The surface this binder covers is a patch of strands and neighbouring loops on CheW, a chemotaxis protein from Erythrobacteraceae, where nonpolar side chains lie among polar and charged ones. The binder is an 81-residue miniprotein with three helices. All structures here are computed, and every effect on binding is judged from those models rather than measured.

Target sequence: MKRLMLLCTIAGRQAAIPAHAIRSVIEIDAIEPIPGTAPWIAGLTALRSQALTVIDCRVALGFESAGDPVGSRAAVIAEGGHLYALVVDDASDVEEIEGEIQQLRGGFGPQWANAAVGMVETPRGPAIILDIPALLGLDKPEAA

Starting binder: DLDFEEILELAEFNSDEELEKFYRKIFKKEVKKRLKSLYKQAGPDISEEEFEEAVDEVTERFTKQVMKILKRYRKRRKKNQ

Co-folded model of the target and the binder:
């Protein structure tokens, strides 16, 4: 089965985002902070006349921040009626990925377990398929 | 929704003050919607008054940031004509 996915790197690990979820890939040029939000909410950035919520994906997964996200690449997605810019370490190209989605096994730590659909093999090695609603906390029950 | 180039074309026909009012209205609605959702999930326990102040402050700063970018584009277009 063939799938189109954006291959990227988050916290030093190869990840994949289904291409149908992505509106564009941008470089973050400015962020307006939002007071009192969770640490993974970096702030707002503009794309044309639209406001995007900037998500620090490292922090959202539970890793330490890599610093100021300005200048970083971000995947623009729409979820739950809002636009987001998902900051990644690096973003490559949209590629056709063949193979079955495998369950995420142990050894990746608790950070990925809560935000992964699974894994898929790519020409550049295995990639963790990002669970976008889970990453954003949109489908999680209240704090457990 | 108008893209950024369409907005720049409209700006040739409107004053900066009118364009800033337009953006302020759009962004206030978006910021309010966004902050309401974010604060409900995991935001601070704040009063309605504090929430409205946060919306106004973020909207003002965000709108000014966008206007700086737009003014830079308008200068480039005049220079290239």

Swaps are always in the binder, and the starting design is the first running best.

Ile7, in helix 1, rests against target Ser49. Would the Ile7 to Leu variant outcompete the running best for the target?

Yes, the prediction is that it would, and Leu7 is kept. Leucine only grazes target Ser49, but Glu5 gains a salt bridge to target Arg48 and Leu38 reaches target Thr53, while Phe62 loses some packing. The benefit may be indirect, from a resettling of the helices.

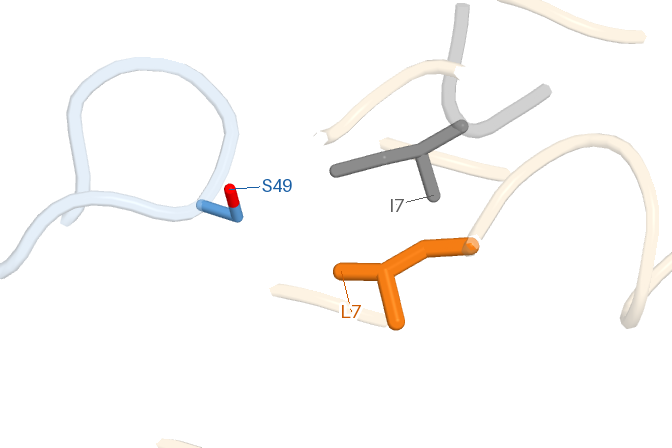
Ile7 to Leu beside target Ser49, with the old side chain gray, the new one orange and target residues blue. The close-ups each come from a single predicted structure, whose polar contacts are dashed; the text counts only contacts that most of the models share.

Phe4 lies against target Arg48 and Ser49, Glu30 grazes target Ala51, Arg34 hydrogen-bonds to target His82, and Ile69 meets target Ala46. Up, down, or flat: binding after Phe4 to Met, Glu30 to Met, Arg34 to His and Ile69 to Gly?

Far down, by prediction. No reliable bound arrangement emerges. Glycine may destabilize helix 3, but no swap can be blamed individually.

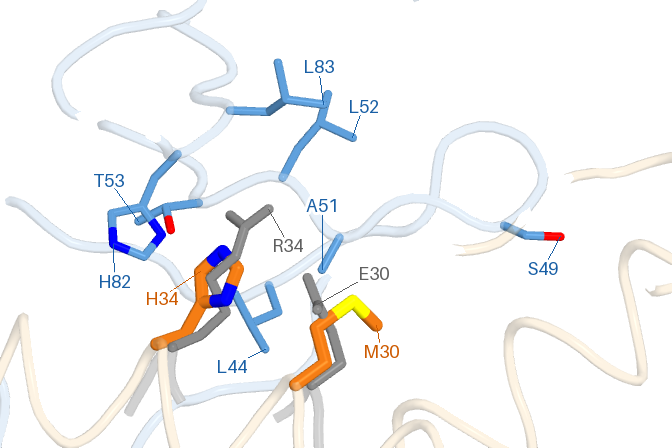
Arg34 to His and Glu30 to Met, with target Ala51, Thr53 and His82.

In helix 3, Ile69 touches target Ala46 and Tyr73 hydrogen-bonds to target Arg48. How does binding shift, if at all, with Ile69 to Val and Tyr73 to Lys?

It shifts upward in the model, and both swaps carry forward. The binder moves, with Val69 against target Asp29 and Lys73 forming a salt bridge to it; Asp3 also pairs with target Arg48. Better charge matching is a likely reason, though neither swap is isolated.

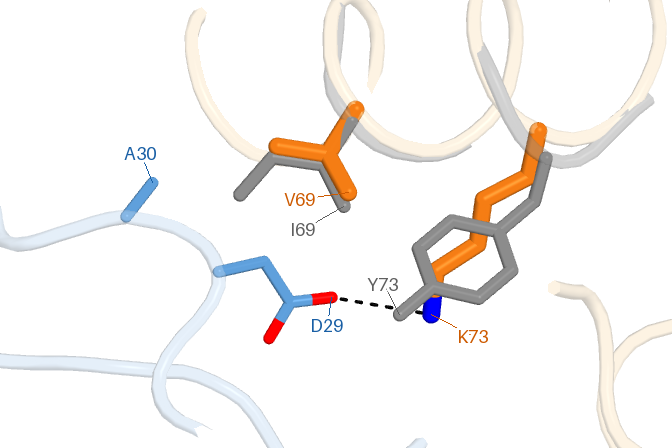
Ile69 to Val and Tyr73 to Lys near target Asp29 and Ala30, with the old binder overlaid on the new pose.

Arg61, in helix 3, lies along target Glu32 and forms a salt bridge with it. What is the verdict on Arg61 to Asp?

Strongly detrimental to predicted binding. The binder docks differently, putting Asp61 against target His82 and Tyr84. A carboxylate facing target Glu32 would be repelled, which probably disfavors the earlier placement.

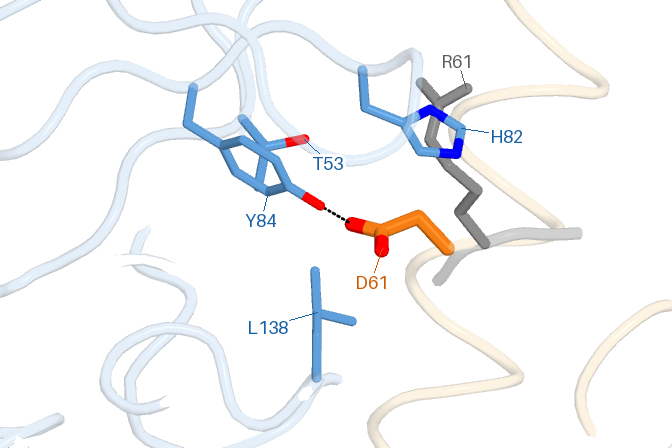
Arg61 to Asp near target His82 and Tyr84, with the old binder overlaid on the new pose.

Glu9 and Val31 brush target Ser49 and Leu44 respectively, Glu30 meets target Ala51, and Phe62 nestles among target Glu32, Leu44, Thr45, Ala46 and Ala51. Which label fits Glu9 to Val, Glu30 to Leu, Val31 to Pro and Phe62 to Ile: beneficial, detrimental, or neutral?

Severely detrimental in the prediction, which finds no dependable pose. Proline may break helix 2, and isoleucine probably covers less of the target than the ring does.

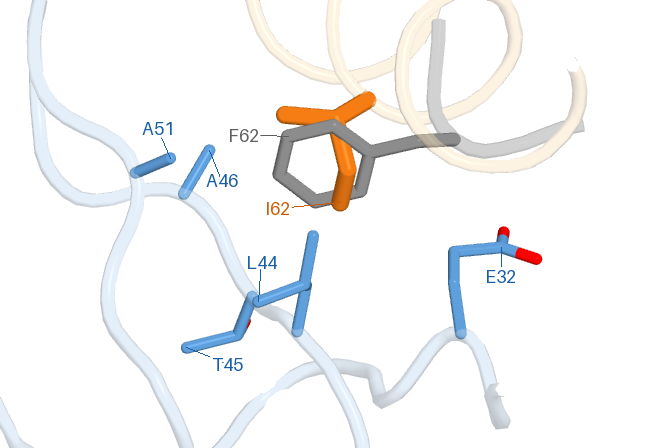
Phe62 to Ile among target Glu32, Leu44, Thr45, Ala46 and Ala51.

Besides the broadly packed Phe62, Glu9 skims target Ser49, Tyr23 target Arg48 and Ser49, and Arg72 target Asp29. Would a variant with Glu9 to Lys, Tyr23 to Arg, Phe62 to Tyr and Arg72 to Tyr outcompete the running best?

No, it is predicted to lose badly. In a shifted pose, Tyr62 hydrogen-bonds to the backbone of target Gln50 and Ala51 but leaves target Glu32, Leu44 and Thr45. The other new residues make no lasting contact. The added hydroxyl may pull the ring from its seat, though the accompanying swaps could matter too.

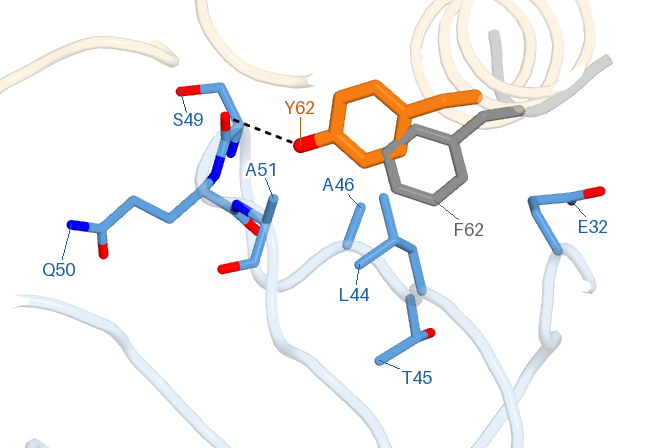
Phe62 to Tyr with target Leu44, Ala46, Gln50 and Ala51.

Ser37, in helix 2, just reaches target His82. Is binding up, down, or flat after Ser37 to Asn?

Down, as computed. Yet Asn37 sits more fully against target His82, and Tyr39 picks up target Thr37. The contacts do not explain the loss.

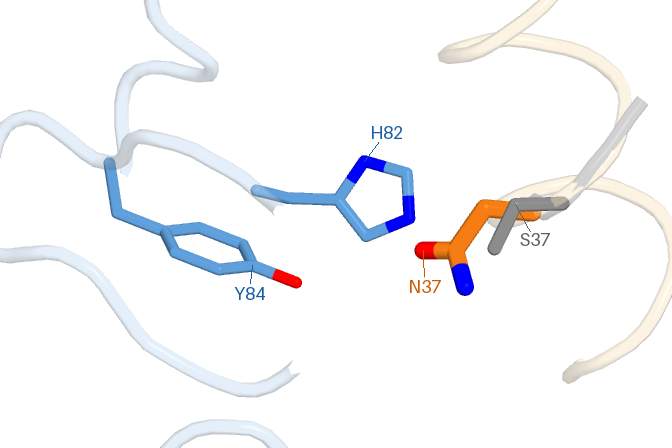
Ser37 to Asn beside target His82 and Tyr84.

Phe27, also in helix 2, covers target Ser49. How does binding shift, if at all, with Phe27 to Leu?

Predicted binding shifts downward. Leu27 hardly reaches target Ser49. Contacts appear elsewhere, including Phe4 with target Arg48, but apparently cannot replace the ring's broad coverage of this loop.

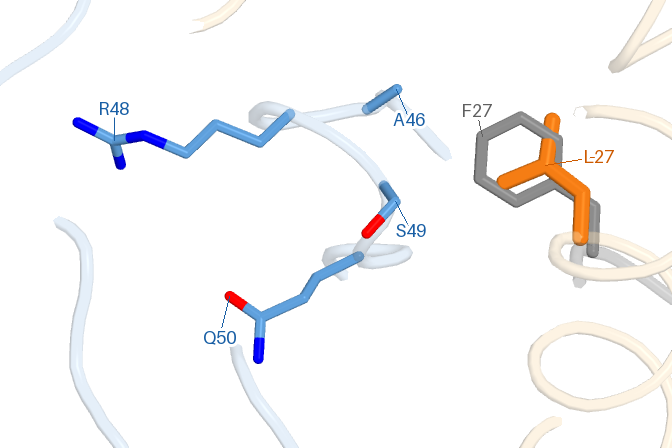
Phe27 to Leu near target Ala46, Arg48 and Ser49.

Arg34 hydrogen-bonds to target Thr53 and Tyr84, and Gln65 to the backbone of target Ile31 and Glu32. Gln41 brushes target Leu138, and Arg72 target Asp29. What is the verdict on Arg34 to Glu, Gln41 to Arg, Gln65 to Tyr and Arg72 to Lys?

Heavily detrimental, according to the model. The binder shifts, Glu34 bonds to target Thr53 and His82, and Arg41 to target Tyr84. Lys72 loses touch, however, and Tyr65 retains only target Ala30. Losing glutamine's backbone hydrogen bonds is plausibly part of the cost.

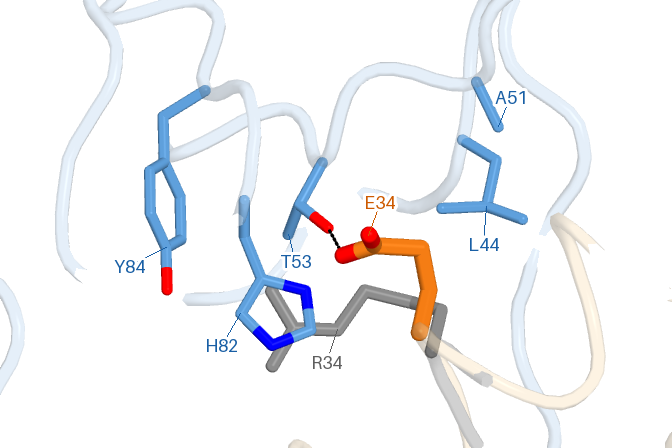
Arg34 to Glu with target Leu44, Thr53, His82 and Tyr84.

Glu5, in helix 1, forms a salt bridge with target Arg48. Is Glu5 to Asp beneficial, detrimental, or neutral?

Neutral by prediction, so Glu5 stays. The shorter aspartate makes no consistent contact, suggesting that this bridge is worth little, as is common when water competes for the charges.

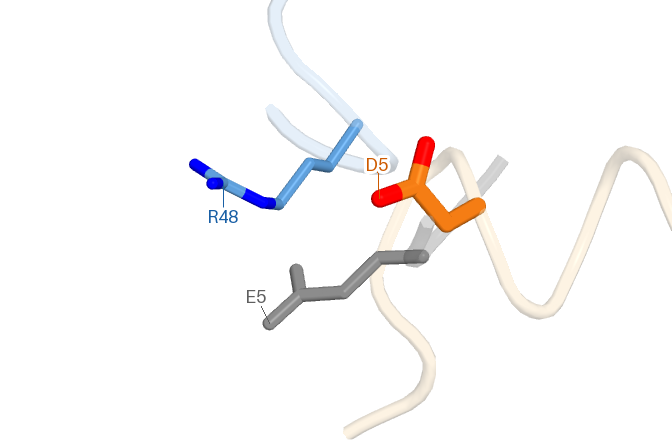
Glu5 to Asp beside target Arg48.

Arg34, in helix 2, leans on target His82 while bonding to target Thr53 and Tyr84. Would the Arg34 to Tyr variant outcompete the running best?

No, it is expected to lose by a wide margin. The model cannot place the binder with confidence. A rigid, bulky ring may not fit where flexible arginine does.

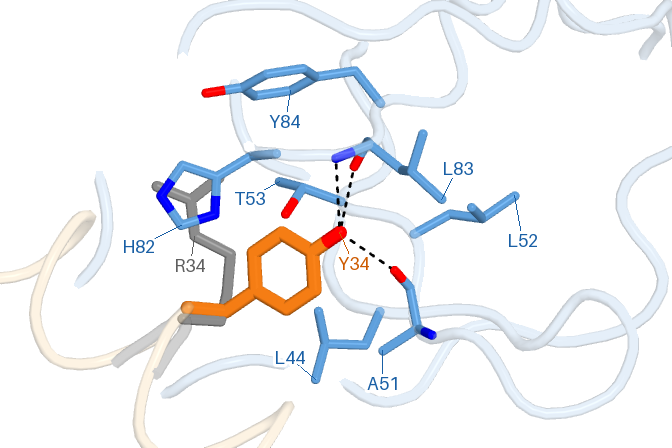
Arg34 to Tyr with target Leu44, Thr53, His82 and Tyr84.

Arg34 has those same partners, Leu2 has no stable one, Glu30 rests on target Ala51, and Ser37 grazes target His82. Up, down, or flat: binding after Leu2 to Met, Glu30 to Gln, Arg34 to Ile and Ser37 to Phe?

Up, in the prediction, and this variant becomes the running best. Gln30 hydrogen-bonds to the backbone of target Ser49 and Ala51, binder Ile34 meets target Leu44, Phe37 covers target His82 and Leu138, and Met2 skims target Arg48. An amide can donate hydrogen bonds that a carboxylate cannot, and nonpolar packing may offset arginine's lost bonds. The credit belongs to the set.

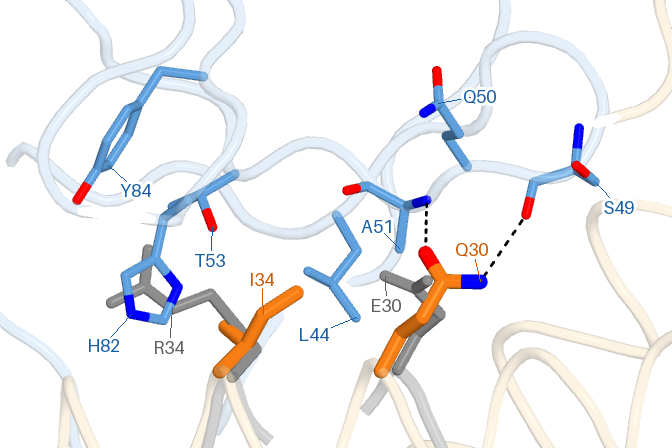
Arg34 to Ile and Glu30 to Gln with target Leu44, Ser49 and Ala51.

Tyr39 hydrogen-bonds to the backbone of target Pro35, and Arg61 now simply lies against target Glu32. How does binding shift, if at all, with Tyr39 to Lys and Arg61 to Phe?

Modelled binding shifts sharply downward. Lys39 has no regular partner, and although Phe61 meets target Ala30 and Glu32, Gln65 loses the former and Phe62 the latter. The missing hydrogen bond, crowding and less positive charge near target Glu32 could each contribute.

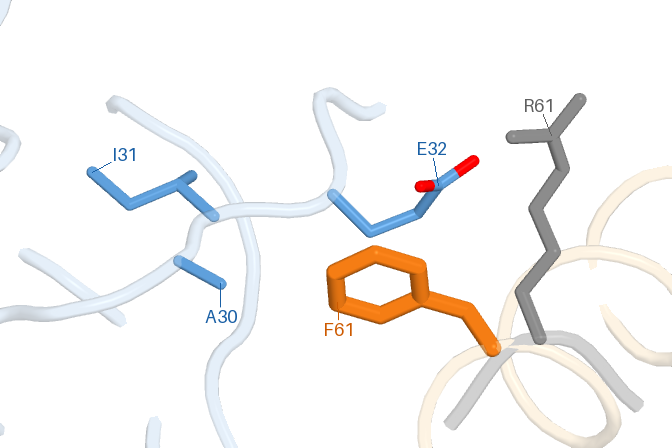
Arg61 to Phe near target Ala30 and Glu32, with the old binder overlaid on the new pose.

Phe27 covers target Ser49 and Leu35 touches target Ile34. Gln30 bonds to the target backbone at Ser49 and Ala51, as Gln65 does at Ile31 and Glu32. What is the verdict on Phe27 to Ser, Gln30 to Tyr, Leu35 to Phe and Gln65 to Gly?

Very detrimental, as computed. Phe35 adds target Pro35, but Ser27 and Gly65 disengage, Tyr30 makes only glancing contact, and Lys73 loses its salt bridge. Removing both amides and the ring at 27 probably outweighs the added packing.

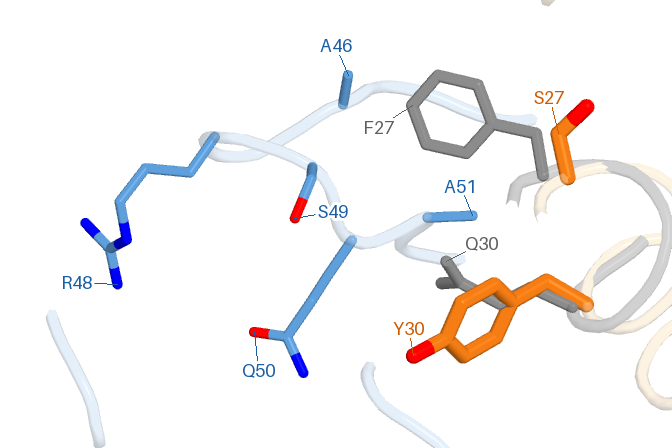
Gln30 to Tyr and Phe27 to Ser with target Ser49, Gln50 and Ala51.

Leu35 touches target Ile34, Ala42 brushes target Gly36, Arg61 meets target Glu32, and Lys73 pairs with target Asp29. Which label suits Leu35 to Gly, Ala42 to Asp, Arg61 to Gln and Lys73 to Phe: beneficial, detrimental, or neutral?

Detrimental, with a large predicted loss. Asp42 and Gln61 keep the old contacts, while Gly35 and Phe73 lose theirs. Likely costs are less nonpolar packing and the removal of positive charge beside an acidic loop.

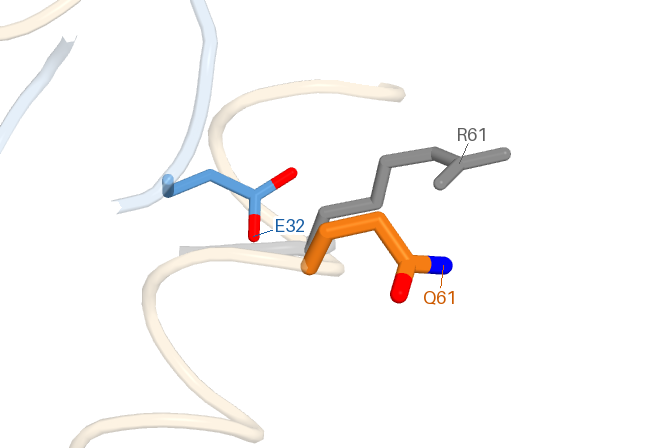
Arg61 to Gln beside target Glu32.

Leu7 skims target Arg48 and Ser49, Gln30 bonds to the target backbone, Leu38 meets target Thr37 and Ile41, and Phe62 fills the patch around target Ala46. Would a variant with Leu7 to Ile, Gln30 to Met, Leu38 to Gln and Phe62 to Tyr outcompete the running best?

No, it is predicted to fall far behind, with no trustworthy pose. Methionine lacks the amide and glutamine makes a nonpolar contact polar, so several costs may add up.

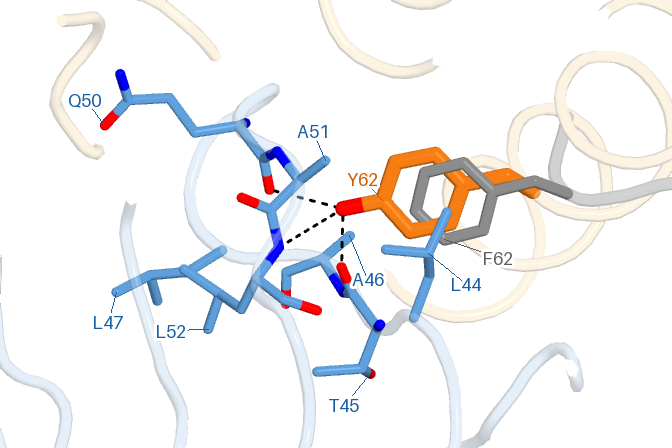
Phe62 to Tyr near target Leu44, Thr45, Ala46 and Ala51.

Phe4 and Leu7 lightly touch target Arg48, Phe37 covers target His82 and Leu138, and Val58 meets target Pro35. Is binding up, down, or flat after Phe4 to Leu, Leu7 to Ala, Phe37 to Tyr and Val58 to Ala?

About flat in the model, so the running best stands. Leu4 still grazes target Arg48, the alanines lose contact, and Tyr37 keeps only target His82, while binder Ile34 gains target Ala51. The lost contacts seem minor, unless opposing effects cancel.

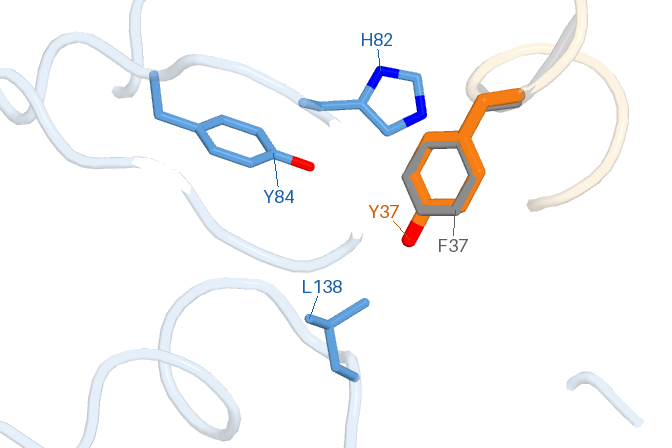
Phe37 to Tyr with target His82, Tyr84 and Leu138.

Ser47 sits in a binder loop with no persistent target contact. How does binding shift, if at all, with Ser47 to Thr?

Predicted binding does not appreciably shift, and Ser47 stays. Threonine also remains clear of the target, so its extra methyl presumably has nothing to engage.

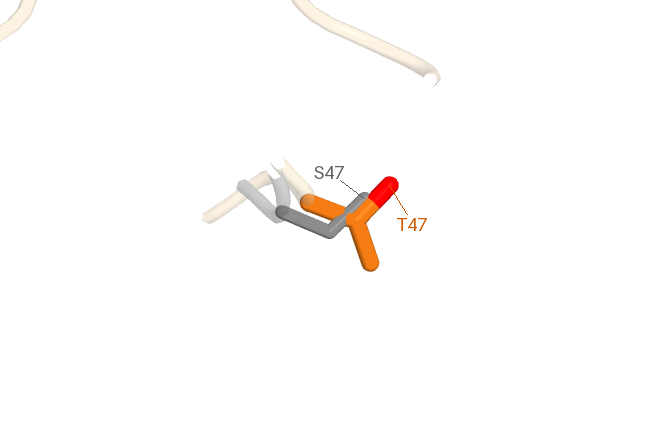
Ser47 to Thr, with no target residue near enough to draw.

The overall best design carries Leu2 to Met, Ile7 to Leu, Glu30 to Gln, Arg34 to Ile, Ser37 to Phe, Ile69 to Val and Tyr73 to Lys. It is predicted to bind far better than the start, with a confidently modelled interface.

Its sequence: DMDFEELLELAEFNSDEELEKFYRKIFKKQVKKILKFLYKQAGPDISEEEFEEAVDEVTERFTKQVMKVLKRKRKRRKKNQ

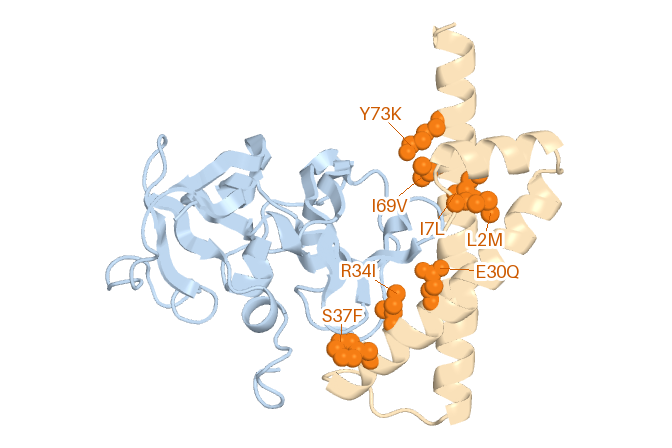
The final complex, with the target pale blue, the binder pale orange and side chains that differ from the start as orange spheres.

The predictions favor an interface carried by binder helices 2 and 3, with a nonpolar centre: Phe62 on the target strands around Leu44, Ala46 and Ala51, isoleucine at binder position 34 beside it, and Leu35 and Leu38 against target Ile34 and Ile41. They favor aromatic rings at 27, over target Ser49, and at 37, over target His82. Around this packing they favor hydrogen bonds to the target backbone from Gln30, Gln65 and Tyr39, and positive side chains at 61 and 73 facing target Glu32 and Asp29, with Val69 alongside. Many of these preferences are inferred from grouped swaps.

Single swaps give the clearest predicted warnings: avoid aspartate at 61, tyrosine at 34, asparagine at 37 and leucine at 27, and prefer leucine to isoleucine at 7. Grouped swaps also argue against replacing Phe62 or the bonding glutamines, and against putting glycine or proline in the contact helices. Conservative changes at binder positions 5 and 47 are expected to matter little.